Client: The target is a bacterial Fic/DOC family protein: MSFYMNKKLLFQCKHYMTQFVFDTAALEDSPFTLPEVQTLLDGITVGGHTLSEQNLVLNQKASWEKLFGLIEAERFAVTKEVACSLQDLVAKEEALDWGCFRTGNVRISGTEYIPPKAENLDARWNEMIGKLGTIQDTKVRACSLFLQMARNQFFWDGNKRTGRLMMNGVLLSEGISPILVPAKAKLEFNTKMIRFYDSGNESEMIDFLAKYHVDFG
The starting minibinder is: MKSLYEKLKELYKKNGLEPEDEEDEIEDAEVFKELIKKYGYKKIIEAIEKGVSIKDIEKYINQ

The predicted pose of the binder on its target:
């Protein structure tokens, strides 16, 4: 029963690809309009933009396609290997390194919170997995996964984008509609993320994210 | 192929230019993130492969 619903849900997500890429790129300050994103996804260049701006969109497309492929093959799991394989596409040629945990230290703009040192990231991953295992509600657990990945900053870049892919992998694997924060909610998303980085308190962001499960009708 | 970060570490060791502390290392990483956004990964890694220092990269690319 549930795997038939997963196939229908995944089919709907694939047909919604342009919106996924547009909204997730817009949260990263992508300047492309929705029609321009569609043009890029059709393989046609759009003038007036930098190579990095174009790569953000194309990397998002590739990373969503990888996520859907993992779910179709029943190979999605919350593991370092899966997270790294998605981030490999998210940040390809857009970071100091990709496809692996960072090996140097980072900061987050807009907050005094200091992410873990690179040498502690494996331990932080294991600690996160342990905490997630105590959360029975799949929707809450998926949101917490995203939030913890973002705050730990496992990667040189693409932490939020990779974290959202992992969140949606959990949701889709359980037949739950994905969360897509719309571009129009960017200010609220960014403001609440800063408060979350500062405090570590997930409640406000979990309530916010819960509003944006996609309604395919 | 080696990442930009690995190439930078090798360049620092070769030339004795290692960051003095963690904050300087983080600042250098942020400069390279900005350079990648502005010029593209390929131009930055090519400059580093030729031994161009962080402070000279923009001059090198723009000549």
């Amino acid at each position: 029963m549930s795997f038939y619903m997963n196939k229908k849900l995944l089919f709907q997500c694939k047909h919604y690809m342009t919106q996924f890429v547009f909204d997730t790129a817009a949260l990263e300050d992508s300047p492309f309009t929705l029609p321009e994103v569609q043009t890029l996804l059709d393989g046609i260049t759009v003038g007036g933009h930098t190579l990095s701006e174009q790569n953000l969109v194309l990397n998002q497309k590739a990373s969503w396609e990888k996520l859907f492929g993992l779910i179709e093959a029943e190979r999605f799991a919350v593991t370092k290997e899966v997270a790294c394989s998605l981030q490999d596409l998210v940040a390809k040629e857009e970071a100091l390194d990709w496809g692996c945990f960072r090996t140097g230290n980072v900061r987050i703009s807009g907050t005094e919170y200091i992410p873990p040192k690179a040498e502690n990231l494996d331990a932080r991953w294991n600690e996160m997995i342990g905490k997630l295992g105590t959360i029975q509600d799949t929707k809450v657990r998926a949101c917490s996964l995203f939030l913890q990945m973002a705050r730990n900053q496992f990667f040189w870049d693409g932490n939020k984008r990779t974290g959202r892919l992992m969140m949606n992998g959990v949701l889709l694997s359980e037949g739950i509609s994905p969360i897509l924060v719309p571009a129009k909610a960017k200010l609220e998303f960014n403001t609440k993320m800063i408060r979350f980085y500062d405090s570590g308190n997930e409640s406000e962001m979990i309530d916010f994210l819960a509003k944006y499960h996609v309604d395919f009708g | 192929m080696k990442s930009l970060y690995e190439k930078l570490k090798e360049l620092y060791k070769k030339n004795g230019l290692e960051p003095e502390d963690e904050e300087d290392e983080i600042e250098d990483a942020e400069v390279f993130k900005e350079l990648i956004k502005k010029y593209g990964y390929k131009k930055i890694i090519e400059a580093i492969e030729k031994g161009v220092s962080i402070k000279d990269i923009e001059k090198y690319i723009n000549q």

Consultant: Every structure and outcome here comes from computer prediction, and none from experiment.

Client: What happens with the binder edits leucine 4 to isoleucine, glutamate 23 to lysine, alanine 29 to lysine and phenylalanine 32 to methionine?

Consultant: The design ranks far worse than the start, with no reliable placement. Originally, Leu4 and Phe32 rest against the target's Leu96, and Glu23 forms a salt bridge with its Arg107. Lysine could repel that arginine, though any of the edits may contribute.

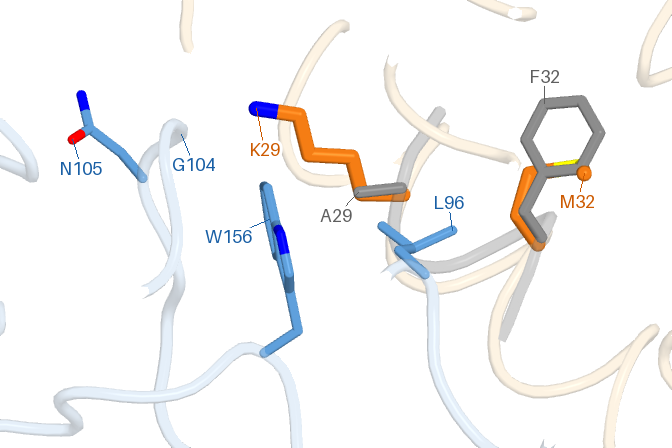
Alanine 29 to lysine and phenylalanine 32 to methionine near target Leu96 and Trp156, with old side chains gray, new ones orange and target residues blue. These views use one predicted model apiece and draw its polar contacts as dashes; the description keeps to bonds found in a majority of the models.

Client: And leucine 8 to isoleucine, glutamate 23 to alanine, isoleucine 36 to valine and lysine 42 to arginine?

Consultant: This also ranks far worse, and its position is uncertain. Alanine cannot make the salt bridge, while valine offers less surface where Ile36 meets the target's Glu94 and Ala95.

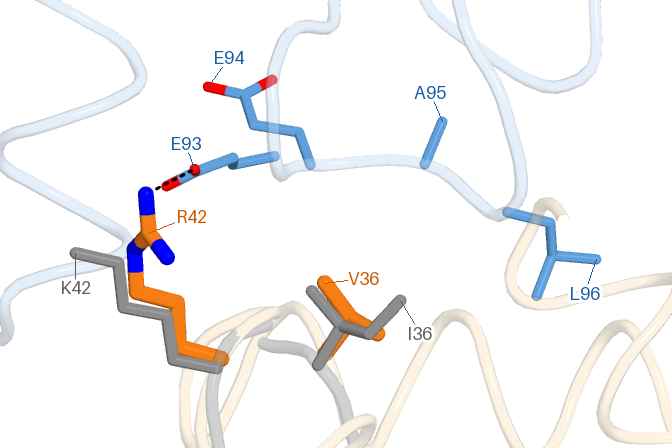
Isoleucine 36 to valine and lysine 42 to arginine beside target Glu93 through Leu96.

Client: What about tyrosine 5 to histidine, phenylalanine 32 to isoleucine and lysine 37 to glutamine?

Consultant: It ranks about the same, so the start stays. Like tyrosine, His5 lies against the target's Leu96, Thr103 and Trp156, losing Gly104 but adding a hydrogen bond to Thr103. Ile32 still reaches Leu96, and position 37 remains peripheral. A smaller ring and another hydrophobic side chain seem tolerable here.

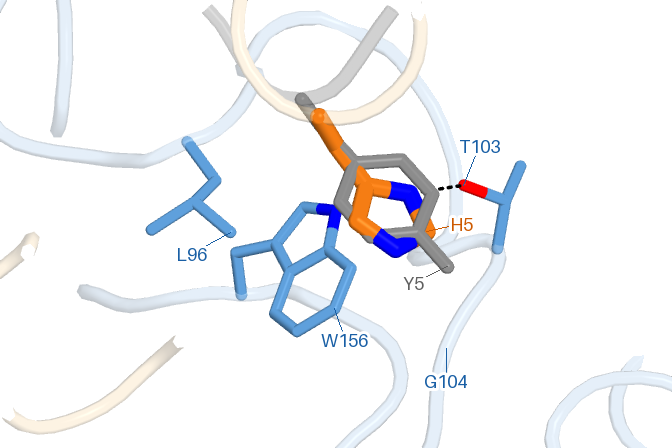
Tyrosine 5 to histidine among target Leu96, Thr103, Gly104 and Trp156.

Client: Glutamate 23 to aspartate, alanine 29 to proline, glutamate 30 to lysine and lysine 37 to arginine?

Consultant: The result ranks far worse, without a dependable pose. Proline may disrupt the binder's second helix, aspartate may fall short of the target's Arg107, and Lys30 brings positive charge near that arginine.

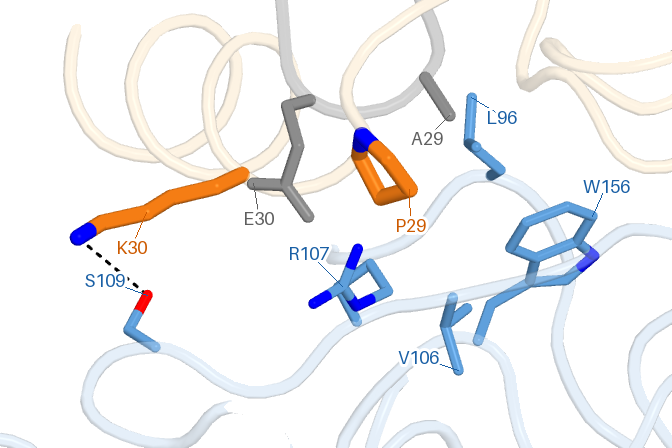
Alanine 29 to proline and glutamate 30 to lysine near target Leu96, Arg107 and Trp156.

Client: How about leucine 4 to arginine, leucine 8 to alanine and glutamate 23 to glutamine?

Consultant: Far worse again. Arg4 pairs with the target's Asp97 and touches Trp98, but Leu4's packing and backbone hydrogen bond with target Leu96 disappear. Neutral Gln23 loses the bridge to Arg107. The new charge pair apparently cannot make up for the rest.

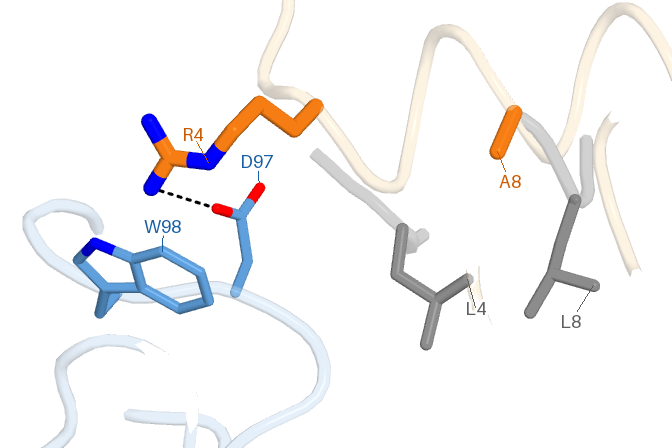
Leucine 4 to arginine and leucine 8 to alanine by target Asp97 and Trp98, with the old binder laid onto the new pose.

Client: Methionine 1 to arginine, asparagine 15 to lysine, alanine 29 to glutamine and lysine 37 to arginine?

Consultant: This ranks better and becomes the best design so far, carrying all four edits forward. Where Ala29 only grazes the target's Leu96 and Trp156, glutamine settles against both and hydrogen-bonds to its Asn105 backbone, although binder Phe32 leaves Leu96. Glutamine's reach and amide tip may help, but its effect is not isolated.

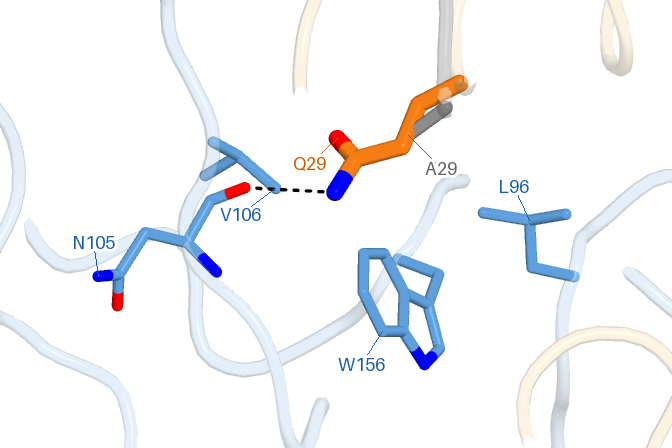
Alanine 29 to glutamine beside target Leu96, Asn105, Val106 and Trp156.

Client: From there, tyrosine 5 to isoleucine, glutamine 29 to proline, isoleucine 36 to phenylalanine and arginine 37 to valine?

Consultant: The design ranks far worse and cannot be placed with confidence. It gives up the ring against the target's Leu96, Thr103 and Trp156, and the amide bonded to its Asn105. Proline again threatens the helix.

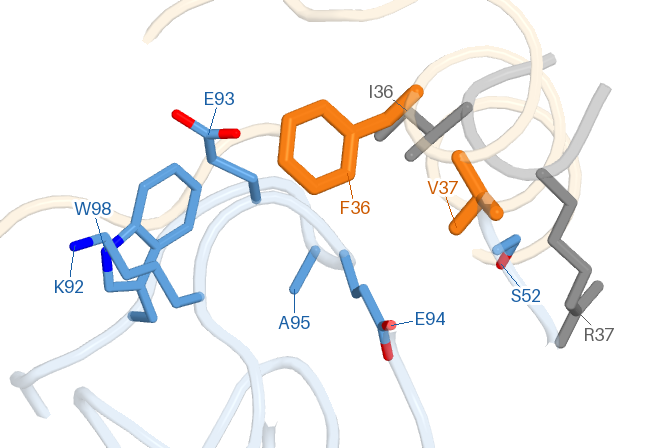
Arginine 37 to valine and isoleucine 36 to phenylalanine near target Ser52 and Glu94, laid onto the earlier design's pose.

Client: Leucine 4 to valine, glutamate 22 to aspartate and arginine 37 to asparagine?

Consultant: That ranks worse. Val4 preserves the contacts with target Leu96, and position 37 stays marginal. Glu22, however, hydrogen-bonds to the target's Asn105 and bridges its Arg107 and Lys117, while Asp22 makes none of these bonds. The charge is unchanged, so the shorter reach probably matters.

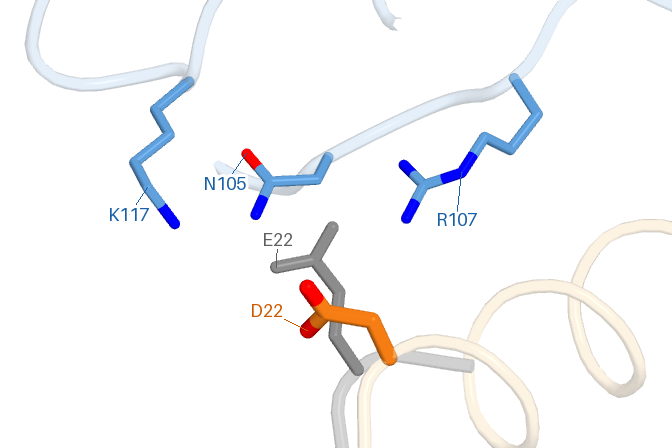
Glutamate 22 to aspartate near target Asn105, Arg107 and Lys117.

Client: What of leucine 4 to phenylalanine, glutamine 29 to serine and tyrosine 41 to methionine?

Consultant: It ranks far worse. Phe4 touches the target's Leu96 without the backbone hydrogen bond, and little Ser29 loses the bond to its Asn105. Binder Glu22 also parts from target Arg107. Met41 keeps tyrosine's contacts with target Glu93 and Trp98, so the trouble may lie elsewhere.

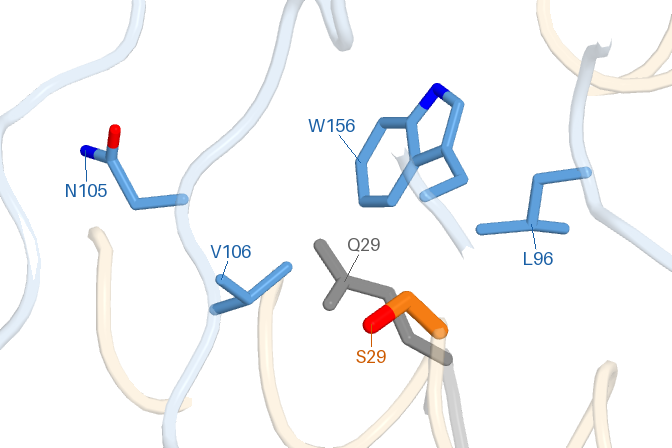
Glutamine 29 to serine near target Leu96, Asn105 and Trp156.

Client: Aspartate 21 to serine, aspartate 28 to isoleucine, glutamate 46 to lysine and isoleucine 54 to leucine?

Consultant: These give a design that ranks better, and all are kept. None of the positions steadily touches the target before or after, so contacts do not explain it. Removing acidic side chains might ease repulsion within the binder.

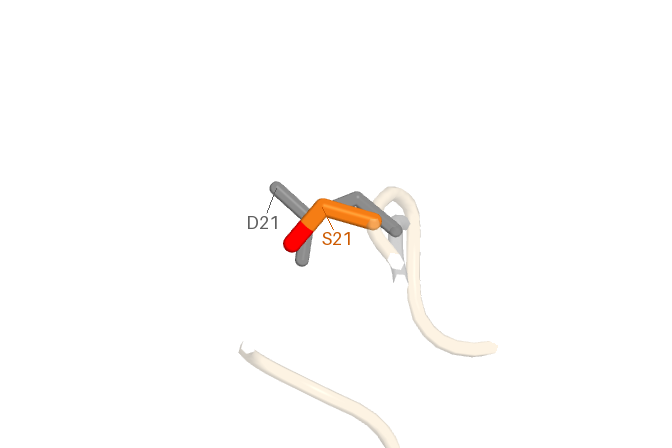
Aspartate 21 to serine, with no target residue close enough to draw.

Client: Arginine 1 to aspartate, tyrosine 5 to arginine, glutamine 29 to phenylalanine and arginine 37 to histidine?

Consultant: The ranking is far worse, with no trustworthy pose. In the best design so far, Arg1 bridges the target's Asp97, which aspartate would likely repel. Arg5 also brings charge to the patch around target Leu96 and Trp156, and Phe29 lacks glutamine's hydrogen-bonding tip.

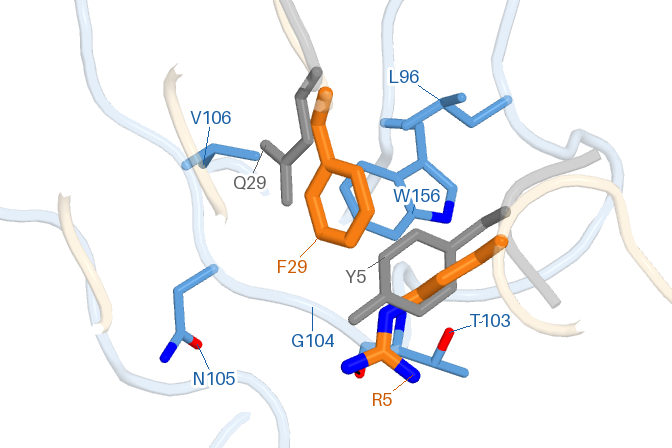
Tyrosine 5 to arginine and glutamine 29 to phenylalanine around target Leu96, Asn105 and Trp156.

Client: Serine 3 to valine, tyrosine 5 to tryptophan, glutamate 22 to serine and glutamine 29 to glutamate?

Consultant: This too ranks far worse, its placement unresolved. Serine cannot replace Glu22's salt bridges with the target's Arg107 and Lys117. Glutamate cannot donate a hydrogen bond as glutamine can, and tryptophan may crowd Tyr5's site.

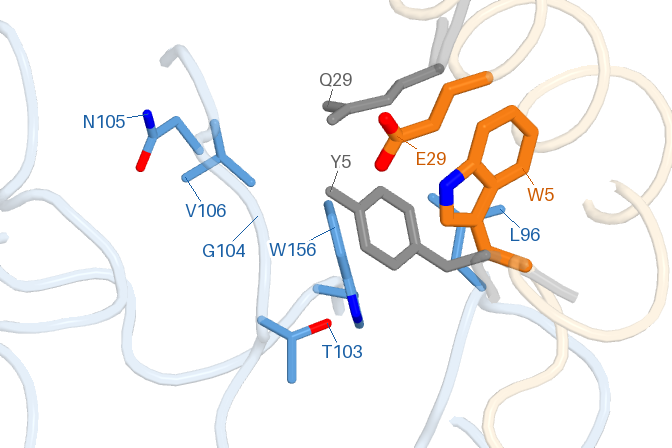
Tyrosine 5 to tryptophan and glutamine 29 to glutamate near target Leu96, Thr103, Asn105 and Trp156.

Client: Leucine 4 to arginine, tyrosine 5 to valine, glutamate 23 to isoleucine and lysine 42 to alanine?

Consultant: Once more the design ranks far worse, and no clear pose emerges. Both binder residues that hydrogen-bond to the target's Leu96 backbone change together, and the acid facing its Arg107 goes too, so no single cause stands out.

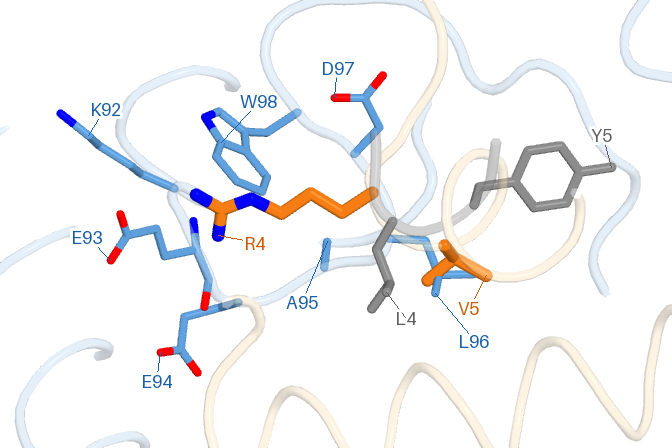
Tyrosine 5 to valine and leucine 4 to arginine along target Lys92 through Trp98, laid onto the earlier design's pose.

Client: And arginine 1 to methionine, glutamine 29 to alanine and arginine 37 to lysine?

Consultant: The ranking is essentially level, and the best design so far stays. These reversions lose the bridge to target Asp97 and the bond to Asn105, while binder Lys33 and Ile36 move against target Leu96, perhaps compensating. Gln29 therefore looks dispensable here, despite its contacts.

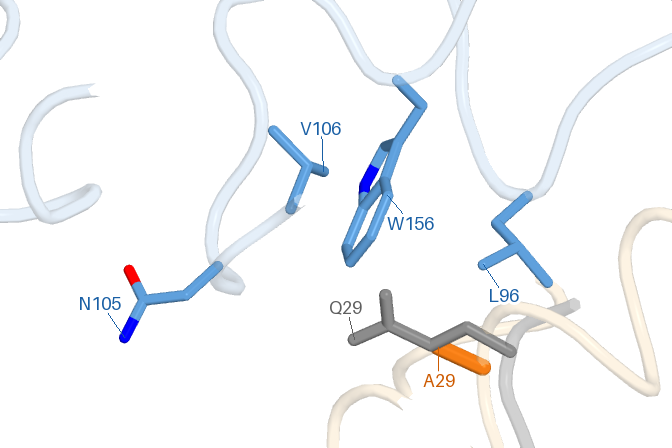
Glutamine 29 to alanine beside target Leu96, Asn105 and Trp156.

Client: Isoleucine 36 to leucine, isoleucine 45 to glutamate and lysine 50 to asparagine?

Consultant: This ranks better, and all three carry forward. Leu36 keeps the target's Glu94 but leaves Ala95, while positions 45 and 50 make no steady contact. Binder Phe32 now covers target Ala95 and Leu96, and Lys42 bridges target Glu93, though Leu4 and Gln29 lose packing. A subtle reseating may explain the gain.

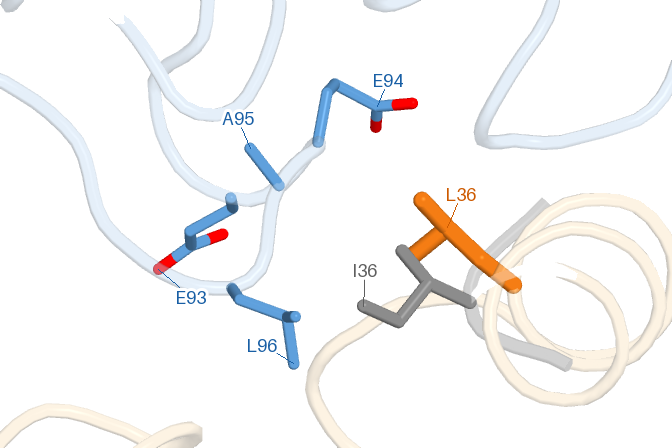
Isoleucine 36 to leucine beside target Glu93 through Leu96.

Client: Arginine 1 to histidine, phenylalanine 32 to tyrosine, tyrosine 41 to phenylalanine and lysine 42 to tryptophan?

Consultant: It ranks far worse, with the binder's location in doubt. The positive charges paired with the target's Asp97 and Glu93 are replaced, and Tyr32 adds a hydroxyl near its nonpolar Ala95 and Leu96. Either could hurt.

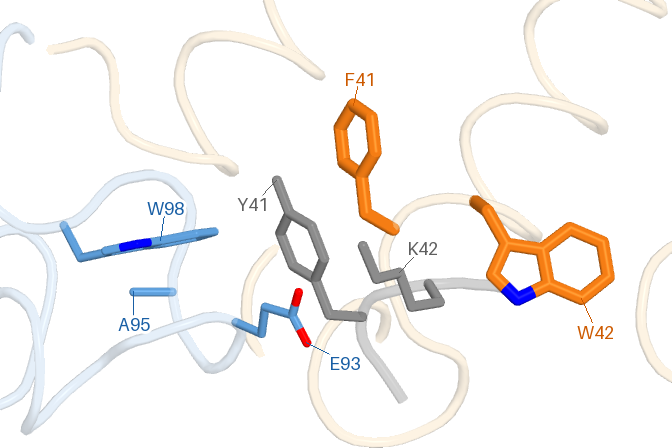
Lysine 42 to tryptophan and tyrosine 41 to phenylalanine near target Glu93 and Trp98, laid onto the earlier design's pose.

Client: Leucine 36 to isoleucine, serine 53 to proline and lysine 55 to glutamate?

Consultant: The design ranks worse. Ile36 still meets the target's Glu94, and binder Gln29 regains its packing, but Phe32 loses target Ala95. That fits a preference for leucine, although the other edits, away from the interface, could affect the fold.

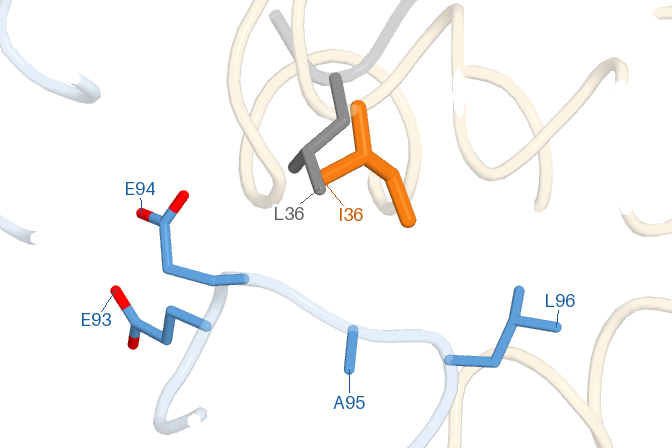
Leucine 36 to isoleucine next to target Glu94 and Ala95.

Client: Glutamate 22 to lysine, glutamate 25 to aspartate, phenylalanine 32 to alanine and leucine 36 to asparagine?

Consultant: This one ranks far worse and finds no convincing pose. Lys22 would likely repel the target's Arg107 and Lys117, while Ala32 and Asn36 strip hydrophobic cover from its Glu94 to Leu96 stretch.

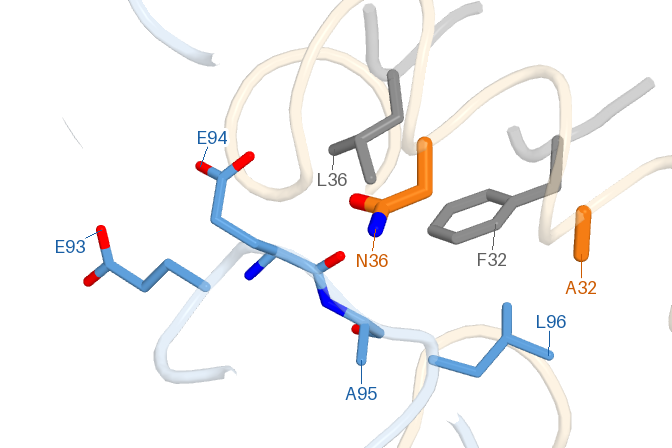
Leucine 36 to asparagine and phenylalanine 32 to alanine by target Glu93 through Leu96.

Client: Which design is best overall?

Consultant: The one that adds Leu36, Glu45 and Asn50 to the earlier kept edits. It ranks far better than the start, with a confidently predicted interface: RKSLYEKLKELYKKKGLEPESEEDEIEIQEVFKELLRKYGYKKIEKAIENGVSLKDIEKYINQ

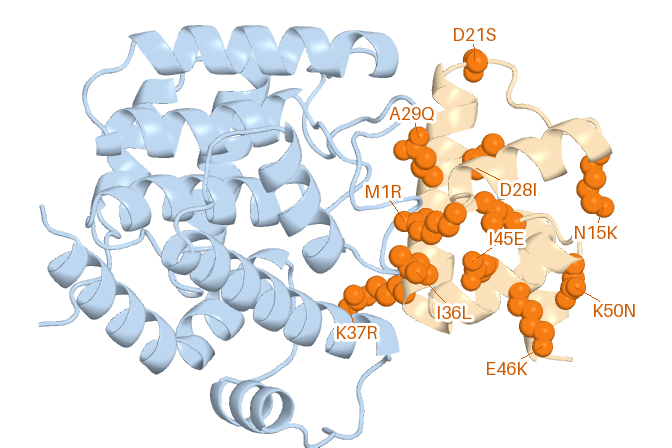
The final complex, with the target pale blue, the binder pale orange and side chains differing from the start as orange spheres.

Client: What does this target want from a binder?

Consultant: The predictions favor a binder fitted around the target's Leu96 loop. Binder positions 4 and 5 supply backbone hydrogen bonds, with an aliphatic side chain at 4 and a modest ring, tyrosine or histidine, at 5. Hydrophobic Phe32 and Leu36 cover target Glu94 through Leu96, and Tyr41 rests on its Glu93 and Trp98.

Around that, they favor complementary charges: a long acid at binder position 22 for target Arg107 and Lys117, and Lys42 for target Glu93. Binder Arg1 and Gln29 add polar contacts but appear optional. Glu23 is worth keeping, since every design replacing it ranks far worse, although it makes no steady contact in the final model.

Because edits always come in groups, the cautions are inferences: avoid shortening or reversing those acids, putting proline in the second helix, or placing charge or very small side chains at the hydrophobic contacts.